A protein surface that mixes acids and lysines with aromatic and aliphatic side chains poses a chemical dilemma. Covering its nonpolar parts releases water favorably, but covering a charge is costly unless a partner replaces the water. The target here, 6-pyruvoyl tetrahydrobiopterin synthase, presents such a surface across its helices and loops, and the binder is an antibody Fv. All structures and binding effects described here are computed, not measured.

Target sequence: MYKLVSFVAVVVTVHGEVDPVTGMVMNLTDLKEYMEEAIMKPLDHKNLDLDVPYFADIVSTTENVAVYIWENLQKFLPVGVLYKVKVYETDNNIVVYKGE

Starting design: VH: EVQLQESGPSLVKPSQTLSLTCSVTGDSVTMGIRSWIRKFPGNKLEYMGYINANGKTRYHPSLKSRISITRDTSKNQYYLQLNSVTTEDTATYYCARHPGSYWGQGTSVTVSS VL: DIVLTQSPATLSVTPGDSVSLSCRASQSVYDRLHWYQQKSHESPRLLIKYASELLSGIPSRFSGSGSGTDFTLSINSVETEDFGMYFCQQDYSDIDTFGGGTKLEIK

Here is the predicted structure of the unmutated complex.
């Protein structure tokens, strides 16, 4: 028996000083690579309850998915850079997590 | 371009501390997961441990009592310290970054009297 | 620890032969199994990530398959530059482990 869980979108907001030359907080190519490793590879097209070890003992609610993504991204991003993770399960079912 | 380079002694005496440096160019040592891996004579690879971007470390259980991985963000370097070495610690040592699978060229360390 | 067992330990072939290298995990690692090549005096080079995803710049004669506990690296029409060591690696557990390696050598 499988539980297939799909999310429409994940939005990651980063925080920091804007580089005066580039006008950006960080290199977008690096951020995309980190999001691929922290979000897409572990979760995209996965059965969260069967395929993702974190959810073997934790209910795969949208809030817990947001926490998982936050914790995963913290492995790759400097301290203080990650500001917010927003998960859209549907257009109208949205969870925001800021690390509490 | 991200580049990693190991440096340190090539010969260490038993019971001493092995100290290695990984010098990073092309990105910040505070980004990604920074690891140490070693290859023994006989081609066995061992993942020794890592320091992640938020500074948290994890070590191979067999090494936990004598390994330390640290970093210096001002020098863009991270370090391996392995205490109380024996001849069984003779290996080629690599530093590496995930994601992207970036590896240094490796540094050969011999432990002998 | 998750043990990765590679077989055969040594594979002797003539250039042009096609070969398969096996990696078996002591428990499911899902698709978190990666393949490296290492030639003498070089760093390991990642060939395949997540069981089957070929890295950019790696020749298409390399391919990977499998999931769970049984994984295969295939090389179609071995070339002389392919001789060397091949390692599987899992990153499912908190600390990665490597297989013992398969040496691909000229017959």
């Amino acid at each position: 028996m499988y539980k297939l869980v799909s999310f429409v979108a994940v939005v990651v907001t980063v925080h920091g000083e804007v580089d005066p030359v580039t006008g950006m907080v960080m290199n977008l190519t690096d951020l995309k690579e980190y999001m691929e490793e922290a979000i897409m590879k572990p979760l995209d097209h996965k059965n969260l309850d069967l395929d993702v070890p974190y959810f073997a003992d934790i209910v795969s609610t949208t809030e817990n998915v947001a926490v998982y993504i936050w914790e995963n991204l913290q492995k790759f991003l400097p301290v203080g850079v990650l500001y917010k993770v927003k998960v859209y399960e549907t257009d109208n079912n949205i969870v925001v997590y800021k690390g509490e | 371009e991200v580049q990693l380079q190991e440096s340190g002694p090539s010969l260490v005496k038993p019971s001493q501390t092995l100290s290695l440096t990984c010098s990073v160019t092309g990105d910040s040592v505070t980004m990604g997961i920074r690891s140490w891996i070693r290859k023994f004579p006989g081609n066995k690879l061992e993942y020794m441990g890592y320091i992640n971007a938020n500074g948290k470390t994890r070590y191979h259980p067999s090494l936990k009592s004598r390994i330390s991985i640290t970093r210096d963000t001002s020098k863009n370097q991270y370090y391996l310290q392995l205490n109380s070495v024996t001849t069984e610690d003779t290996a080629t040592y690599y530093c590496a970054r995930h994601p992207g699978s970036y590896w240094g060229q490796g540094t050969s360390v011999t432990v002998s009297s | 620890d998750i043990v990765l067992t590679q077989s055969p330990a040594t594979l002797s072939v003539t250039p042009g032969d096609s070969v398969s290298l096996s990696c078996r995990a002591s428990q499911s690692v899902y698709d978190r199994l990666h393949w490296y090549q290492q030639k003498s005096h070089e760093s390991p080079r990642l060939l395949i990530k997540y069981a089957s995803e070929l890295l950019s710049g790696i020749p298409s004669r390399f391919s990977g398959s499998g999931s769970g506990t049984d994984f295969t690296l295939s090389i179609n029409s071995v070339e002389t530059e392919d001789f060397g060591m091949y390692f599987c690696q899992q990153d499912y557990s908190d600390i990665d482990t490597f297989g013992g390696g398969t040496k691909l050598e000229i017959k």

Binder residues are marked HC (heavy chain) or LC (light chain), and unmarked residues belong to the target. Numbering is sequential along each chain and follows no antibody scheme. Each variant is compared with the working design, the best one so far.

Is Y to I at LC position 30, in CDR-L1, a gain, a loss or neutral for binding? A predicted gain. The tyrosine hydrogen-bonds to the backbone of L50 and touches D51. Isoleucine gives up that bond but rests against both K46 and D51, which suggests that a compact nonpolar group fits here better than a long ring. The mutation joins the working design.

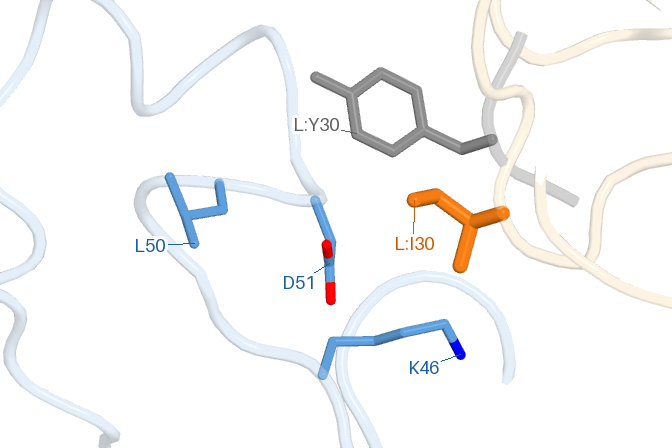
Y to I at LC position 30 near K46, L50 and D51, with the old side chain gray, the new one orange and target residues blue. The close-ups each come from a single predicted structure, whose polar contacts are dashed; a bond that most other predictions lack is treated as absent in the text.

Are Y to F at LC position 50 (CDR-L2) and Y to H at LC position 92 (CDR-L3) together harmful or helpful? Harmful, the prediction says. LC F50 still lies against E37 and K41 but has no hydroxyl to bond with E37. LC H92 keeps touching P53 but loses the tyrosine's hydrogen bond to the D51 backbone. Either loss could be responsible, and both tyrosines stay.

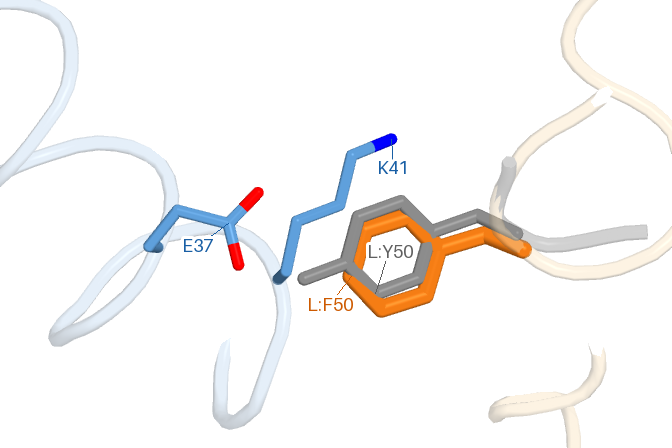
Y to F at LC position 50, beside E37 and K41.

Does I to E at LC position 30 compromise recognition of the target? Yes, modelled recognition suffers. The glutamate trades the isoleucine's contacts with K46 and D51 for a salt bridge to K46, while LC D31 loses its own bridge to that lysine, so the new pair seems merely to replace an old one. Elsewhere, HC R97 pairs with D30, but LC Y92 leaves P53 and LC E53 comes close to the like charge of E36. Isoleucine remains.

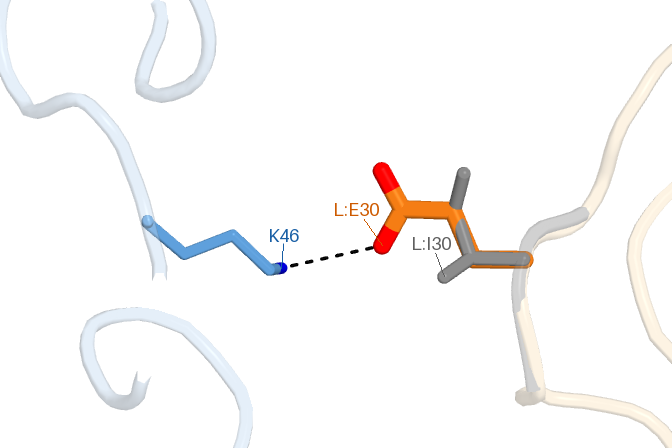
I to E at LC position 30 near K46, with the old binder laid onto the new pose.

Does H to W at HC position 98, in CDR-H3, improve binding? No, it is predicted to be roughly neutral. Both rings donate a hydrogen bond to E37. Tryptophan also leans on E37 but loses the histidine's contact with F76, apparently an even exchange. Histidine is kept.

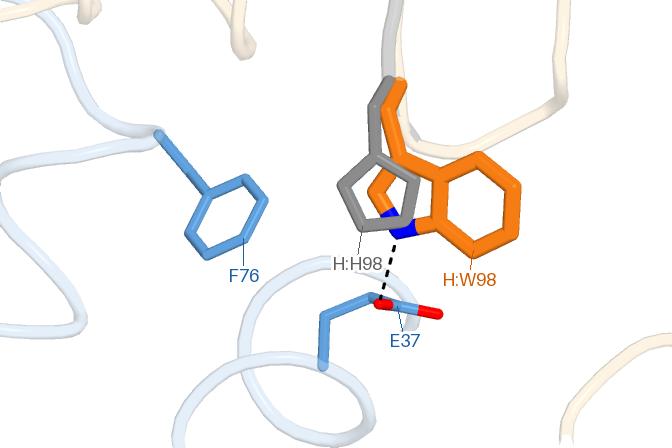
H to W at HC position 98, with E37 and F76.

Should N to D at HC position 54, in CDR-H2, go into the affinity-maturation round? Yes; it is expected to boost binding, and it is carried forward. Both residues touch Q74, and the asparagine's backbone hydrogen bond to Q74 disappears, so the contacts do not explain the gain. Attraction to nearby K75 is possible, although no salt bridge appears.

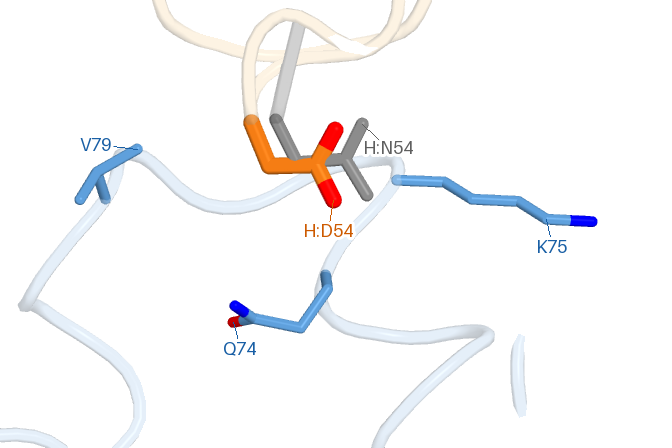
N to D at HC position 54, near Q74, K75 and V79.

Do M to F at HC position 31 (CDR-H1) and N to S at HC position 52 (CDR-H2) amount to a gain, a loss or no change? A computed gain, and both enter the working design. Like methionine, phenylalanine meets Y34 and P78, but it exchanges the acidic D30 for the nonpolar M26, a plausibly better neighbor for a ring. Serine touches K75 just as asparagine does. Neither mutation can be credited alone.

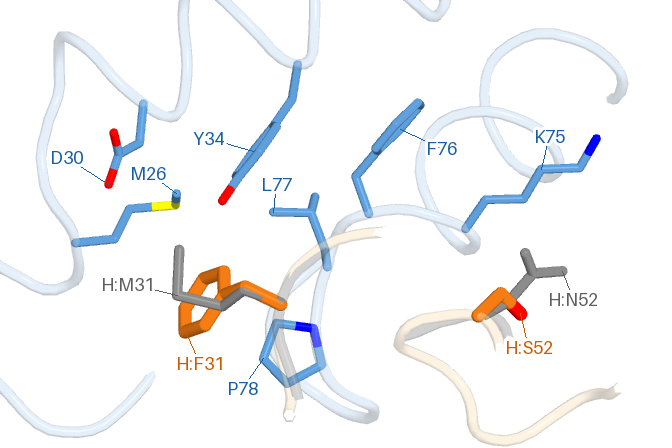
M to F at HC position 31 and N to S at HC position 52, with M26, D30, Y34, K75 and P78.

Is R to W at HC position 34 (CDR-H1), combined with I to V at LC position 30, harmful or helpful? Helpful, by the prediction, so both are adopted. Neither residue at HC position 34 makes lasting contact with the target, and valine keeps the isoleucine's contacts with K46 and D51. LC Y92 gains contact with D51, while a backbone bond between HC D54 and Q74, which comes and goes between models, is lost. These small shifts leave the gain unexplained, and either mutation could be its source.

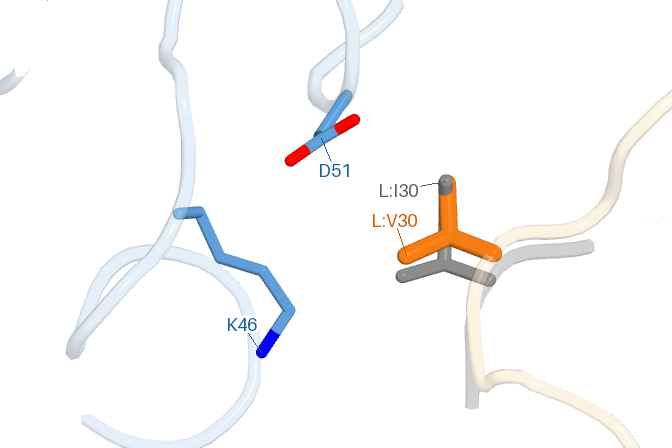
I to V at LC position 30, next to K46 and D51.

Does D to E at HC position 54 compromise recognition? No, predicted recognition is about the same. The longer acid keeps the charge and the contact with Q74, and HC P99 slips away from E37 at no evident cost. Aspartate stays.

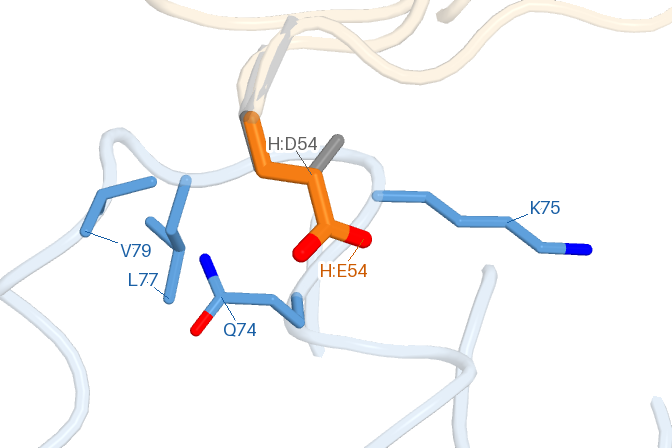
D to E at HC position 54, near Q74, K75, L77 and V79.

Do F to W at HC position 31 and A to Y at HC position 53 (CDR-H2) improve binding? No, they make predicted binding far worse. In the working design, HC F31 sits among M26, Y34, L77 and P78, while HC A53 touches F76 and L77 and bonds backbone to backbone with K75. The variant cannot be placed reliably on the target, so its contacts are unknown. Crowding by one or both larger rings is a reasonable guess, and the pair is dropped.

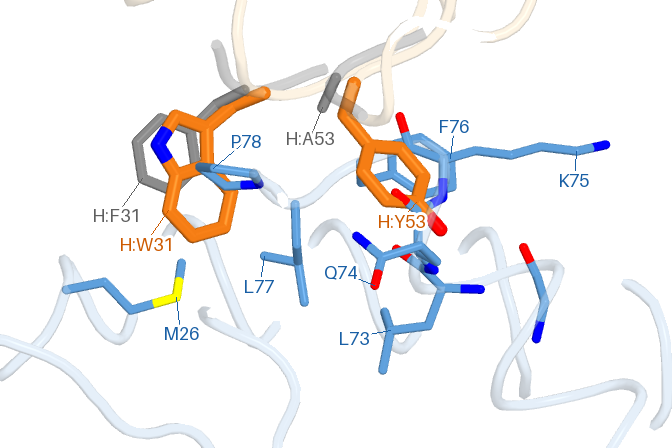
F to W at HC position 31 and A to Y at HC position 53 near M26, K75, F76, L77 and P78, with the variant laid onto the earlier design's pose.

Should G to L at HC position 32, in CDR-H1, go forward for maturation? No; it seems to undermine modelled binding. Leucine preserves the glycine's backbone hydrogen bond with F76 and adds contacts with Y34 and F76, and HC D54 regains its bond to Q74. However, HC F31 loses L77 and HC H98 lets go of E37 entirely. The added side chain probably pushes its neighbors out of place.

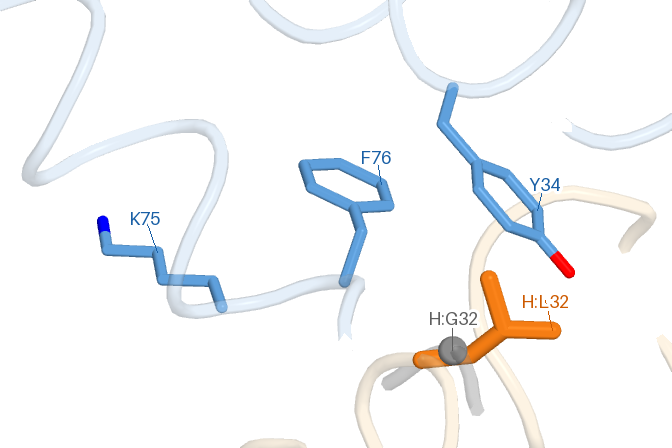
G to L at HC position 32, with Y34, K75 and F76.

Would you call V to K at LC position 30 a gain, a loss or neutral? A large predicted loss. Lysine forms a salt bridge with D51, but the valine's contact with K46 goes, as does that of LC Y92 with D51. Both charges have now fared poorly here, perhaps because a residue lying between K46 and D51 cannot attract one without repelling the other. Valine is retained.

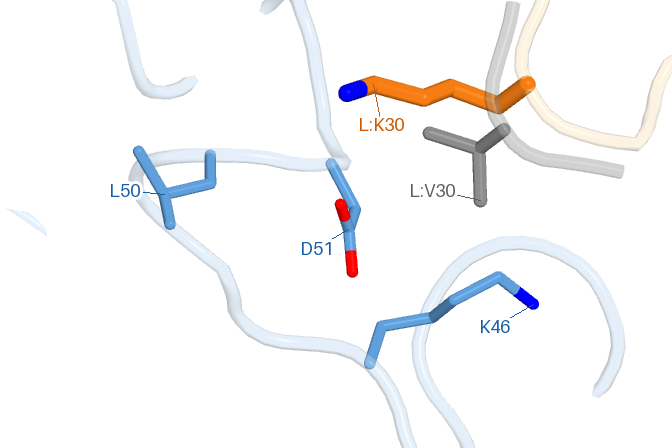
V to K at LC position 30, beside K46, L50 and D51.

Are T to W at HC position 30 (CDR-H1) and Y to K at LC position 92 harmful or helpful? Apparently harmful in the model. Tryptophan keeps the threonine's contact with P78 and reaches D19 and P20, and HC S28 gains a hydrogen bond to D19. Lysine holds on to P53 but loses the tyrosine's contact with D51. The wider footprint brings no net benefit, though the blame cannot be assigned, and neither mutation is kept.

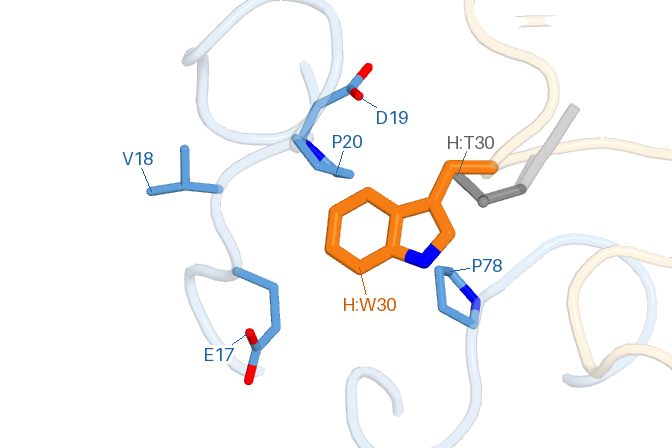
T to W at HC position 30, near D19, P20 and P78.

Does D to F at HC position 54 compromise recognition? Yes, severely, according to the prediction. The ring touches K75 as well as Q74, so lost contact is not the explanation. Since aspartate outperforms asparagine and glutamate matches aspartate, this spot appears to prefer a negative charge to a hydrophobic ring. Aspartate remains.

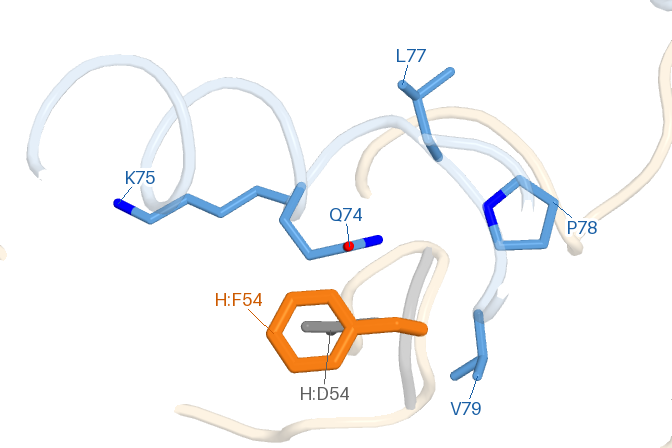
D to F at HC position 54, with Q74, K75, L77, P78 and V79.

Does H to Y at HC position 98 improve binding? No, the computed effect is about neutral. Tyrosine reproduces the hydrogen bond to E37 and the contacts that histidine now makes with E37 and F76. Three different rings seem able to serve here, each carrying a hydrogen-bond donor. The working design is unchanged.

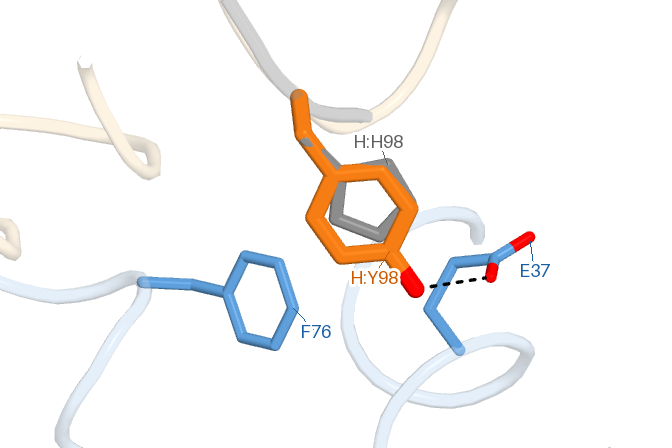
H to Y at HC position 98, against E37 and F76.

Does I to P at HC position 33, in CDR-H1, belong in the maturation round? No; it is expected to weaken binding. Isoleucine spans K75 and F76, whereas proline reaches only F76. New hydrogen bonds link HC D54 to Q74 and HC R97 to Y34, but HC F31 loses L77 and HC H98 loses E37. The same losses accompany leucine at HC position 32, hinting that the shape of this loop positions the contacts around it.

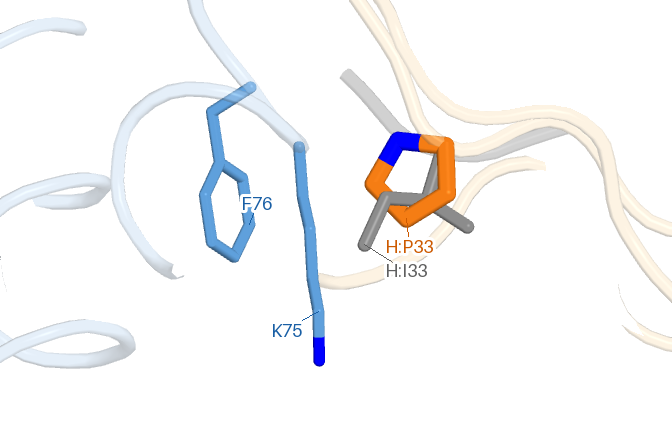
I to P at HC position 33, with K75 and F76.

Do A to P at HC position 53 and D to I at HC position 54 count as a gain, a loss or neutral? A large computed loss, with the binder in a different pose. Proline touches Y34 and F76, but the alanine's contact with L77 and its backbone bond with K75 are gone. Isoleucine leaves Q74 for the stretch from K75 to P78. Proline has no backbone NH to donate and isoleucine removes the acid, so either could be at fault. Both are discarded.

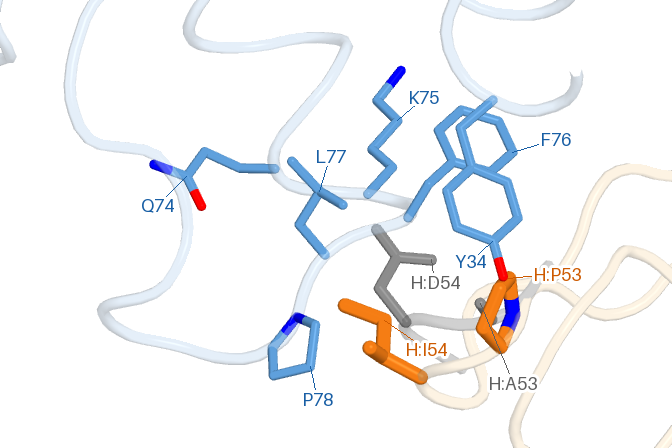
A to P at HC position 53 and D to I at HC position 54 near Y34 and Q74 through P78, with the old binder laid onto the new pose.

Are F to M at HC position 31 and S to T at HC position 52 harmful or helpful? Neither, as far as the prediction can tell. Methionine keeps Y34 and P78 but gives up M26 and L77, while threonine touches K75 as serine does. Either the ring's extra contacts matter little or threonine compensates for them. The working design stands.

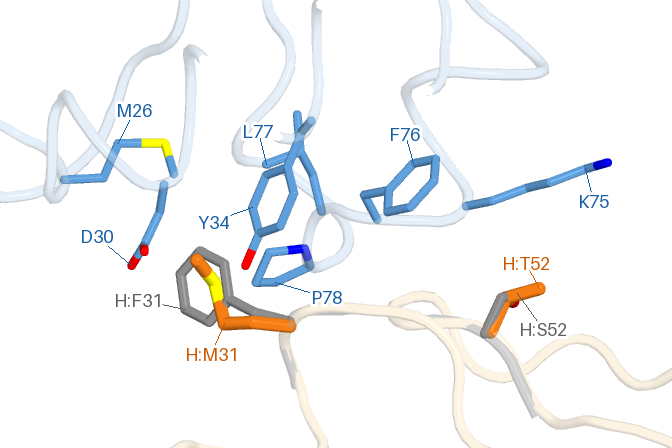
F to M at HC position 31 and S to T at HC position 52, with M26, Y34, K75, L77 and P78.

The best design overall therefore carries HC F31, HC W34, HC S52, HC D54 and LC V30. It is predicted to bind far better than the starting design, and its interface is modelled with confidence.

Final design: VH: EVQLQESGPSLVKPSQTLSLTCSVTGDSVTFGIWSWIRKFPGNKLEYMGYISADGKTRYHPSLKSRISITRDTSKNQYYLQLNSVTTEDTATYYCARHPGSYWGQGTSVTVSS VL: DIVLTQSPATLSVTPGDSVSLSCRASQSVVDRLHWYQQKSHESPRLLIKYASELLSGIPSRFSGSGSGTDFTLSINSVETEDFGMYFCQQDYSDIDTFGGGTKLEIK

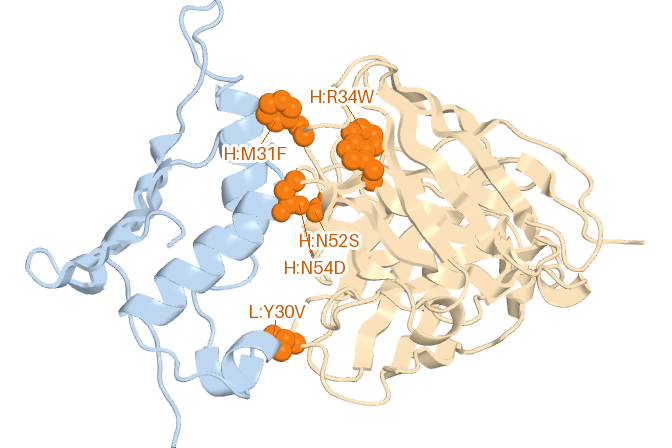
The whole final complex, with the target pale blue, the binder pale orange and side chains that differ from the start as orange spheres.

The predictions favor a binder that fits closely around Y34 and the stretch from K75 to P78. HC G32 and HC A53 make backbone hydrogen bonds there and seem best left small, supported by HC I33, HC P99 and a phenylalanine or methionine at HC position 31. A small hydroxyl side chain suits HC position 52, and an acid suits HC position 54. E37 is served by a donor-bearing ring at HC position 98 and by LC Y50, while LC D31 and LC E53 pair with K46 and K41. Near D51, the models favor valine or isoleucine at LC position 30, with tyrosine retained at LC position 92.

They disfavor either charge at LC position 30, hydrophobic residues at HC position 54, leucine at HC position 32, proline at HC position 33, and enlarging HC positions 31 and 53 together. On this target, a new contact or salt bridge is not expected to help if it displaces those already in place.